Nanobody substitutions against molybdopterin synthase catalytic subunit

The target was the molybdopterin synthase catalytic subunit from a Leptospiraceae bacterium.

Target sequence: MKPFETAVKNPTIYARISDQALDSGELDRFCADDDRSGGQVLFRGVVRGSADGRAVARLEYEVHEAIAVNTMRTILQEVAASSALHFAGAIHRGGVVLPGQPAVLVLTAARHRRAAYQANEAIIHRIKHEAPIWKKEVFVDGTHRWGHNCEH

Starting nanobody, numbered sequentially rather than by an antibody scheme: QVQLQESGGGLVQAGGSLRLSCAKSGRGFYISLMGWFRQAPGKEREFVAAIIWSNGNANYADSVKGRFTILRDKGMNTAYLQMNSLEPEDTAVYYCAAKVRYKGSSLGAEFWGQGTQVTVSS

Modelled complex:
């Protein structure tokens, strides 16, 4: 029996690819005046100035917008259902992103903060691994490499 | 180390078919996504198709939808691109790409194949 758990029907889902600087306000408006969500979590993935000791000049994202949006929507819908979210949204940059600029935003809203946190982490993990959004790192010395996540 | 081995490119007449293969080798990684891109001379590289490894959901560029099919064989760590009803505009170097995840980690990596030429004659 689950006397205190309520399935959330029709959570609000928002997914977009932007070639412009990201604005968290684009996501925040979906949670305005939401008196049912006690937990809202925003993740901001920001481009770092170095990778593996090498200075990064920019990231270039290779993205087919419609396909990436569809993949992100599917991820958001599945996680929202399993975590009883009221809102799940993500915006990912396409094109050129400079160090210090956000490349991705993820906002989750749920009754309580634990669900919002856990869902937020699951969403960004799945976007990074399942969405056809490919990162090219361009270094100050003029060389490049495709998507590398080793830390050091 | 992860390596991607591409095969199946070649010369074919318009209306014909080809099947490209991309096999991942290397231990210690799980495939999350495999896909295909293509680049014609003087053009930017463009997305063709991708398949999510865990559930088999596939996505296609509009220009190939209905003609191309991406398939996976999880046991062989191999993706295939079945290309039917080929047109001269499909002529390009086709690149396999994979997103992988290291076992026991949230870290991943992206790898690209060397490319294989597909030429469609009229």
């Amino acid at each position: 029996m689950k006397p205190f758990e309520t399935a959330v029907k029709n959570p609000t889902i928002y997914a977009r690819i932007s070639d412009q600087a990201l604005d968290s306000g684009e996501l925040d408006r979906f949670c305005a005046d939401d008196d049912r969500s006690g937990g809202q979590v925003l993740f901001r993935g920001v481009v770092r100035g170095s990778a593996d000791g090498r200075a990064v000049a920019r990231l270039e994202y290779e993205v087919h917008e419609a396909i990436a949006v569809n993949t992100m929507r599917t991820i958001l819908q599945e996680v929202a259902a399993s975590s009883a979210l009221h809102f799940a949204g993500a915006i990912h940059r396409g094109g050129v992103v400079l160090p210090g600029q956000p490349a991705v935003l993820v906002l989750t809203a749920a009754r309580h903060r634990r669900a919002a946190y856990q869902a937020n982490e699951a969403i960004i993990h799945r976007i990074k691994h399942e969405a056809p959004i490919w990162k090219k790192e361009v270094f100050v010395d003029g060389t490049h490499r495709w998507g590398h996540n080793c830390e050091h | 180390q992860v390596q991607l081995q591409e095969s199946g490119g070649g010369l074919v007449q318009a209306g014909g078919s080809l099947r490209l293969s991309c096999a991942k080798s290397g231990r210690g990684f799980y495939i999350s996504l495999m896909g295909w891109f293509r680049q014609a001379p003087g053009k930017e590289r463009e997305f063709v198709a991708a398949i999510i490894w865990s559930n088999g959901n596939a996505n296609y560029a509009d220009s190939v939808k209905g003609r191309f099919t991406i398939l996976r064989d999880k046991g062989m760590n191999t993706a295939y691109l079945q290309m039917n009803s080929l047109e001269p505009e499909d002529t390009a170097v086709y690149y396999c790409a994979a997103k992988v995840r290291y076992k026991g980690s949230s870290l991943g990596a992206e790898f690209w194949g060397q490319g294989t030429q597909v030429t469609v004659s009229s």

All structures and changes in binding described here were computed predictions, with nothing measured in the lab.

A97Y, compared with the starting design, was predicted to reduce affinity greatly. Ala97, at the base of the binder's CDR3, had rested against target Trp134, and the mutant could not be placed reliably on the target. There was probably too little room beside the tryptophan for a ring in place of a methyl group.

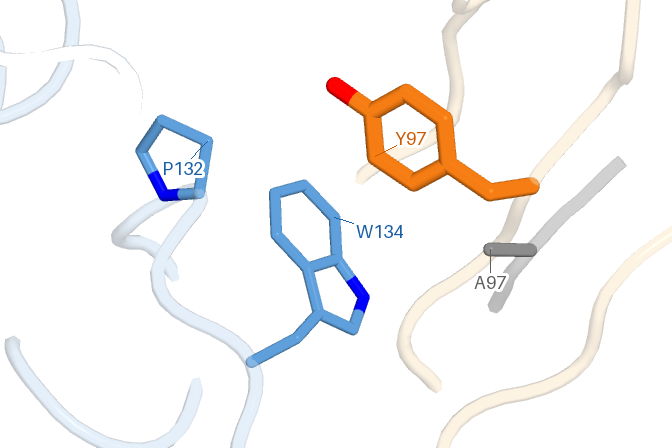
A97Y beside target Pro132 and Trp134, with the old side chain in gray, the new one in orange and target residues in blue. The close-ups each come from a single predicted structure, whose polar contacts are dashed; the text goes by what most predictions agree on, which may be fewer bonds.

The predicted effect of I52T/E110I was much weaker binding. In the binder, CDR2 Ile52 had touched target Glu130, while CDR3 Glu110 had lain against target Trp134 and Gly147 and hydrogen-bonded to the backbone of Lys135 and Gly147. No dependable complex emerged. Isoleucine cannot make glutamate's side-chain hydrogen bond, but either substitution could have caused the loss.

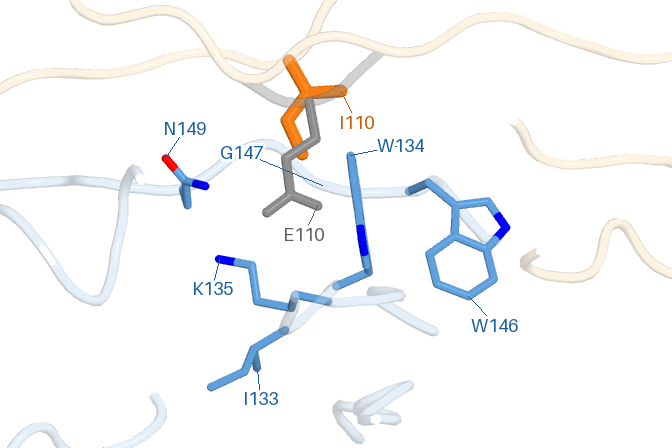
E110I with target Trp134, Lys135 and Gly147.

Following L107E, the target was expected to be bound better than by the starting design. CDR3 Leu107 had sat against the polar target residues Asn149 and Glu151, whereas the glutamate formed a salt bridge with target Lys128. Nearby, binder Ala109 met target His148, and the backbone of binder Glu110 switched partners from target Gly147 to His148. These polar surroundings seemed a poor match for leucine. This mutant became the best design so far.

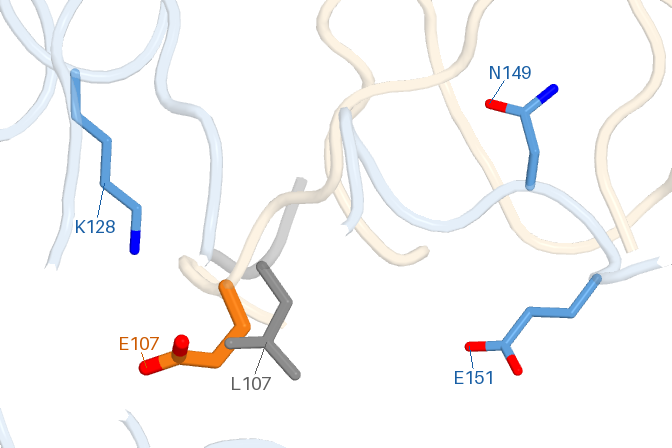
L107E with target Lys128, Asn149 and Glu151.

L33V/A109G, compared with the L107E design, was predicted to enhance affinity. CDR1 Val33 kept the leucine's contacts with target Glu130 and Trp134 and added Pro132, a good partner for a small hydrophobic side chain. In CDR3, Ala109 had touched target His148, while Gly109 made a backbone hydrogen bond to target His129. The whole binder shifted, bringing its framework Phe37 onto target Trp146 and its Phe29 onto target Glu151. The smaller side chains may have allowed this reseating, though their effects were not separated. Both were carried forward.

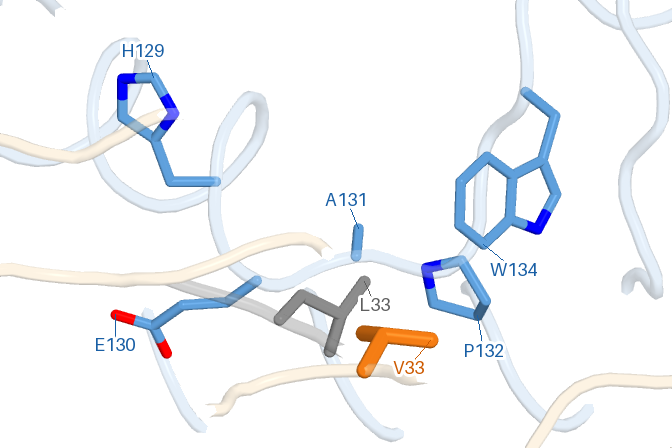
L33V with target Glu130, Pro132 and Trp134.

The computed effect of R101L was that binding became far weaker than in the best design so far. CDR3 Arg101 had lain along target Arg126 and Glu130, forming a salt bridge with the latter. Leucine touched only target His129. The salt bridge and the arginine's reach apparently outweighed any repulsion from Arg126.

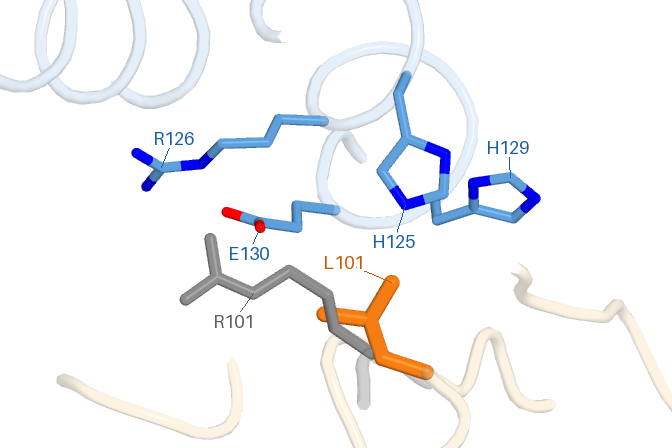
R101L with target Arg126, His129 and Glu130.

Following V100G/E107G, the target was expected to be bound about as well as by the best design so far. CDR3 Val100 had only grazed target His129, and Gly100 formed a backbone hydrogen bond with it. Binder Glu107, which by now rested on target His152 instead of pairing with Lys128, gave up most of that contact as glycine. Either both side chains mattered little or a gain offset a loss. The pair was not kept.

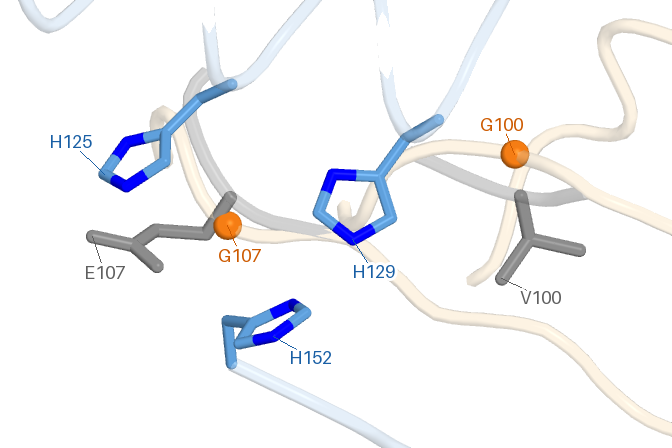
V100G and E107G with target His125, His129 and His152.

I52T/R101L/G108S was predicted to lower affinity sharply relative to the best design so far. Binder Ile52 had nestled against target Ile67 and Pro132, which the more polar threonine scarcely reached. Binder Leu101 again lacked the salt bridge to target Glu130. In CDR3, Ser108 hydrogen-bonded to target His129, replacing the glycine's backbone bond to His152. R101L had been very costly alone and could have accounted for the result.

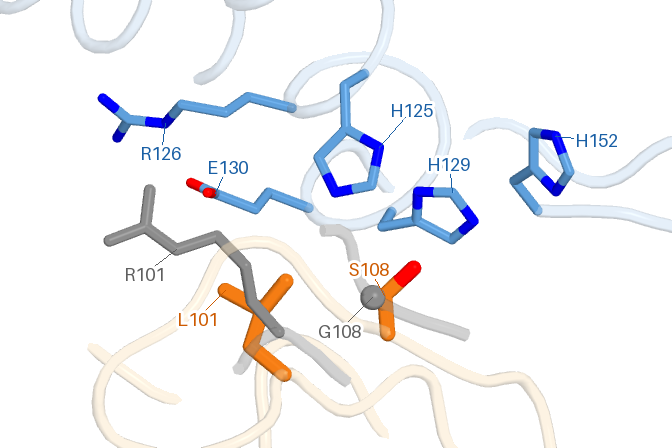
R101L and G108S with target Arg126, His129, Glu130 and His152.

The modelled effect of I52T/R101Y was much weaker binding. Binder Thr52 lost target Pro132 and only brushed Ile67. Binder Tyr101 still touched target Glu130 but could not pair with its charge. This suggested that bulk was no substitute for the arginine's charge, although the threonine may have shared the blame.

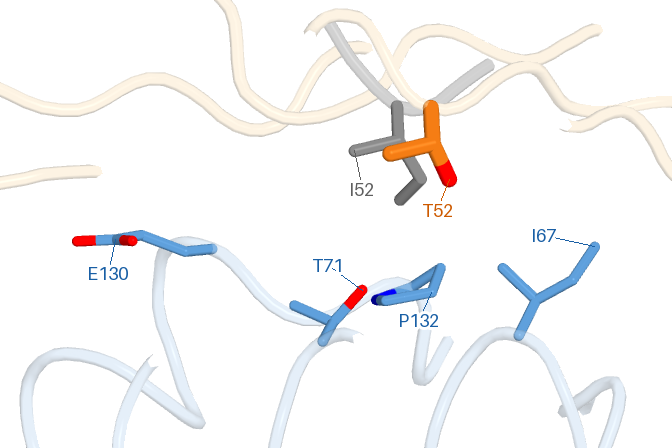
I52T with target Ile67, Thr71 and Pro132.

Following E107H/G108L, the target was predicted to be bound far worse than by the best design so far. Both CDR3 residues had engaged target His152, Glu107 by packing and Gly108 through a backbone hydrogen bond. In the mutant, His107 made only slight contact with target His125, while Leu108 leaned on target His129 and hydrogen-bonded to it through its backbone. Losing a flexible glycine may have reshaped the loop, but neither substitution was tested alone.

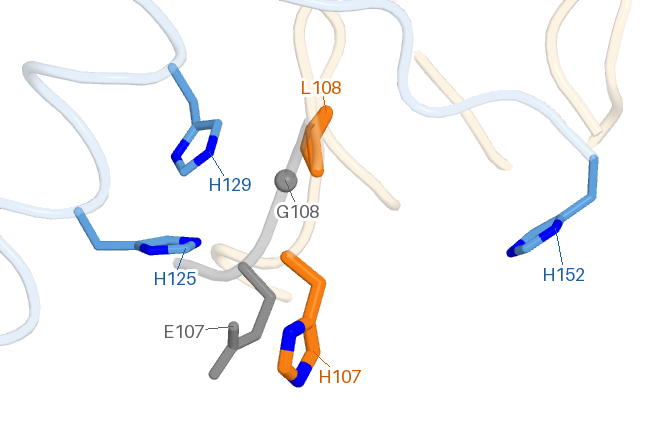
E107H and G108L with target His125, His129 and His152.

S32Q/R101H/F111L, compared with the best design so far, was predicted to reduce affinity greatly. CDR1 Gln32 stayed against target Glu130 but lacked the serine's hydrogen bond to the backbone of target His129. In CDR3, Arg101 had paired with target Glu130 and Phe111 had covered target Asn149 and Glu151, and neither replacement held a lasting contact. Any of these losses could have contributed.

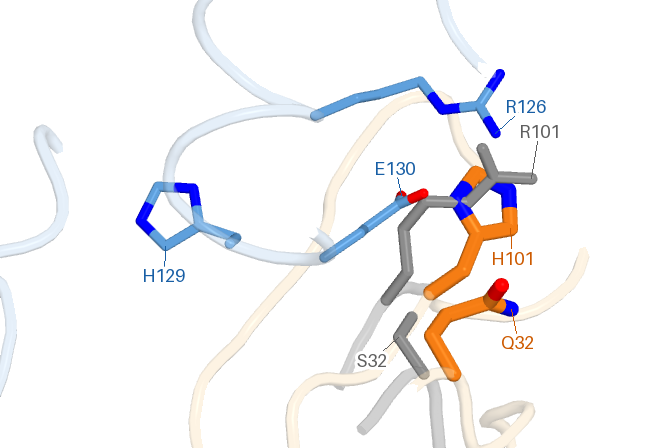
S32Q and R101H with target Arg126, His129 and Glu130.

The expected effect of G109S was weaker binding. Binder Ser109 kept the backbone hydrogen bond to target His129, but its neighbors lost theirs, Gly108 to target His152 and Glu110 to target Cys150. New contacts, including binder Glu107 with target His125, did not compensate. Glycine probably allowed a loop shape that even a small side chain disturbed.

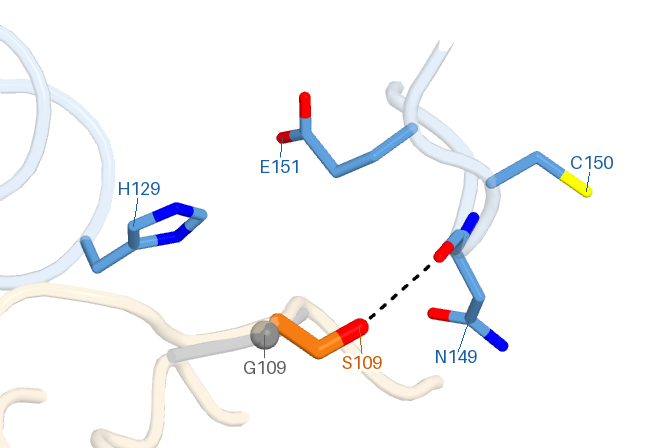
G109S with target His129, Asn149, Cys150 and Glu151.

Following G35M, the target was expected to be bound much worse than by the best design so far. CDR1 Gly35 had hardly reached target Trp134. Methionine made full contact with the ring, but binder Val33 came away from both Trp134 and Pro132. The space above the glycine was probably needed for the tryptophan, so filling it pushed other contacts apart.

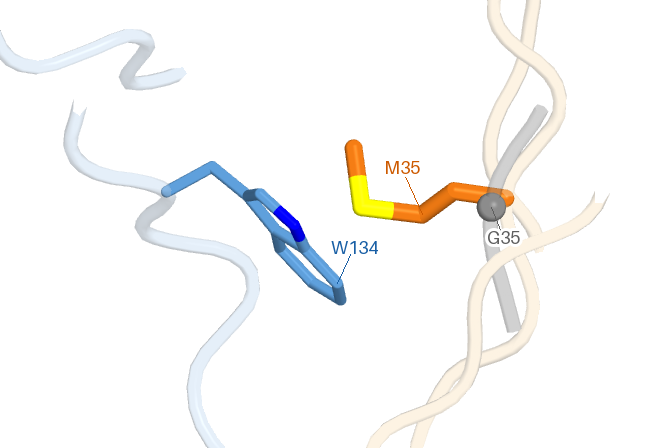
G35M with target Trp134.

I52V/N57D/S106T, compared with the best design so far, was predicted to enhance affinity. In CDR2, Val52 kept target Pro132 but released Ile67, while Asp57 settled against Ile67, which the asparagine had only skimmed. CDR3 Ser106 had touched target Ala122, and threonine, with its extra methyl group, also reached His125 and Arg126 on that helix and hydrogen-bonded to His125. Binder Glu107 gained a hydrogen bond to the same histidine. Fuller coverage of the helix was a plausible cause, though no substitution was isolated. All three were carried forward.

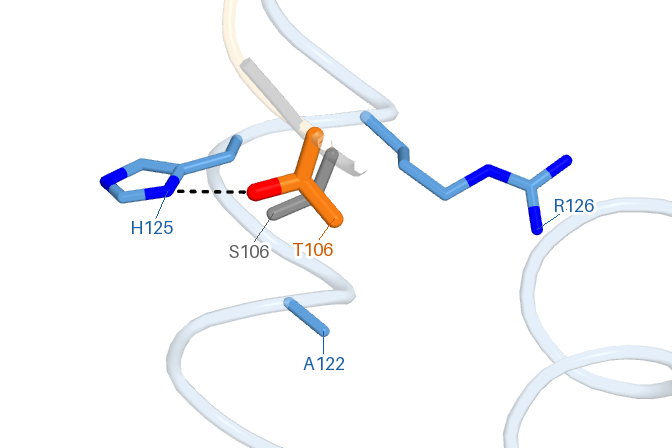
S106T with target Ala122, His125 and Arg126.

The predicted effect of K99L/T106Q on this new design was far weaker binding. CDR3 Lys99 had hydrogen-bonded to the backbone of target Lys128, Ala131 and Ile133 while lying against His129 and Trp134. Leucine, with no amino group to offer backbone carbonyls, kept only Trp134. Binder Gln106 lost nearly all of the threonine's hold on the helix, so both substitutions may have hurt.

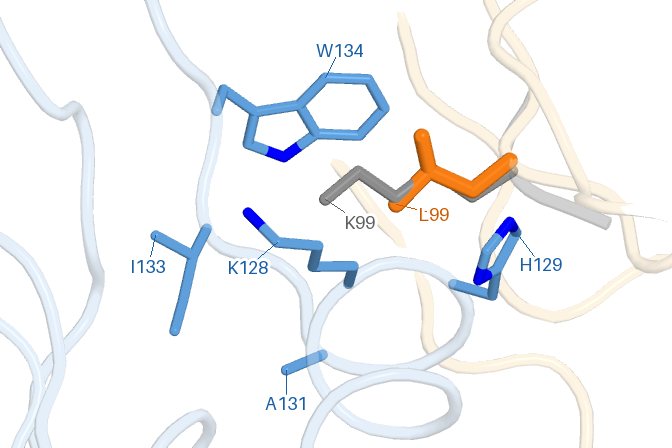
K99L with target Lys128, Ala131, Ile133 and Trp134.

Following A50R/K99R/G109W, the target was expected to be bound far worse than by the best design so far. CDR2 Ala50 had sat against target Trp134, binder Lys99 had bonded to the target backbone, and binder Gly109 had lightly touched target His129 and Cys150. The mutant had no trustworthy placement. Every replacement was larger, which suggested crowding, but there were no contacts to confirm it.

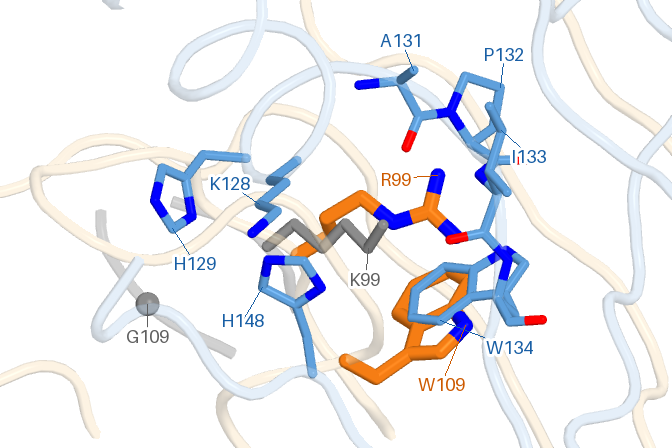
K99R and G109W, laid onto the earlier design's pose, with target Lys128, His129, Trp134 and His148.

V33D/G35L/T106H was predicted to cut affinity severely relative to the best design so far. Binder Val33 had contacted target Pro132 and Trp134, with binder Gly35 just beside that tryptophan and binder Thr106 on the helix around target His125. The mutant's binding position was uncertain. A charge on a hydrophobic patch and added bulk at the other two sites were all possible causes.

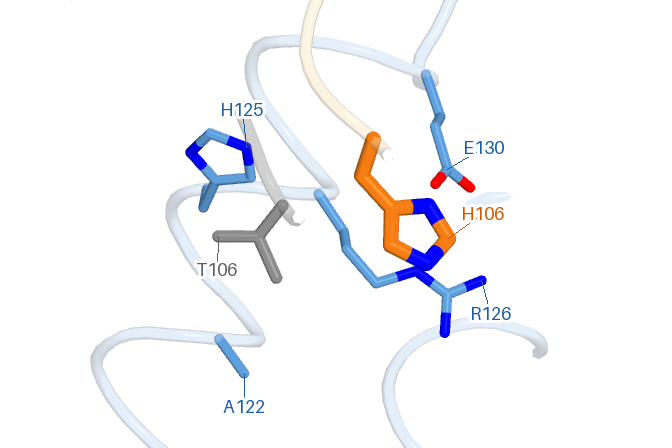
T106H with target Ala122, His125, Arg126 and Glu130.

The computed effect of E107A was that binding became neither clearly stronger nor weaker. Binder Ala107 lost the glutamate's hydrogen bond and packing with target His125 and only brushed His129 and His152. Meanwhile binder Tyr102 hydrogen-bonded to target Glu151, and binder Gly108 regained its backbone bond to target His152. The glutamate thus seemed dispensable in this pose, perhaps because the loop had other partners. The substitution was not kept.

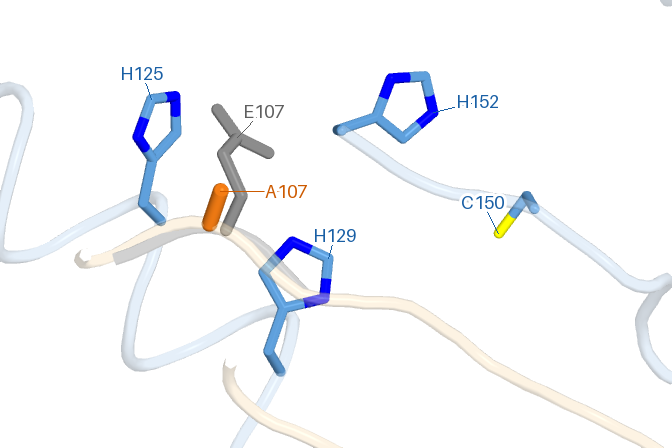
E107A with target His125, His129 and His152.

Following K99Y/V100T, the target was predicted to be bound much worse than by the best design so far. No reliable complex was obtained. Binder Val100 had made only marginal contact with target His129, so the likelier cause was exchanging binder Lys99, with its bonds to the target backbone, for a bulky uncharged ring.

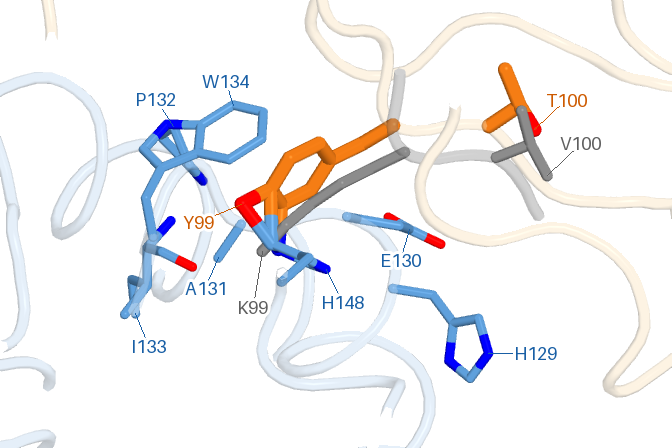
K99Y and V100T with target His129, Ala131, Ile133 and Trp134.

The best design overall was L33V/I52V/N57D/S106T/L107E/A109G. It was predicted to bind far better than the starting nanobody, with a confidently modelled interface.

Final sequence: QVQLQESGGGLVQAGGSLRLSCAKSGRGFYISVMGWFRQAPGKEREFVAAIVWSNGDANYADSVKGRFTILRDKGMNTAYLQMNSLEPEDTAVYYCAAKVRYKGSTEGGEFWGQGTQVTVSS

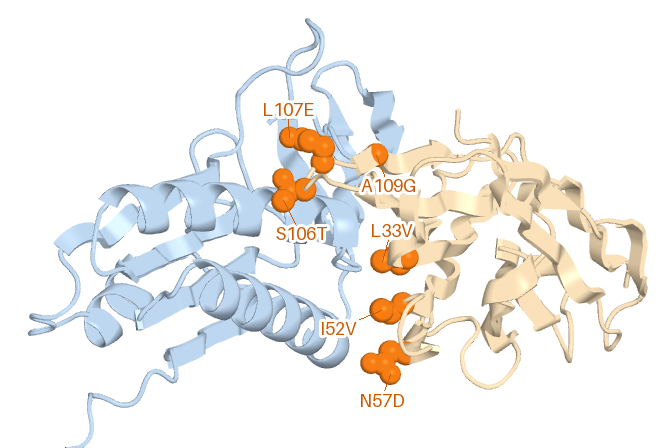
The final complex, with the target in pale blue, the binder in pale orange and side chains that differ from the start as orange spheres.

The predictions favored a binder that enclosed target Pro132, Trp134 and Trp146 without crowding them. That meant compact hydrophobic residues at binder positions 33 and 52, very small ones at 35, 97 and probably 50, and the framework aromatics Phe37, Phe47 and Trp112 against the tryptophans. The main polar anchors appeared to be binder Lys99, bonded to the backbone of target Lys128, Ala131 and Ile133, and binder Arg101, paired with target Glu130. Around target His125 and His129, the favored CDR3 had threonine at 106 and glycines at 108 and 109, with the clearest evidence at 109, while 107 accepted glutamate or alanine. The predictions argued against adding bulk beside target Trp134, replacing either basic anchor, or putting side chains on those loop glycines.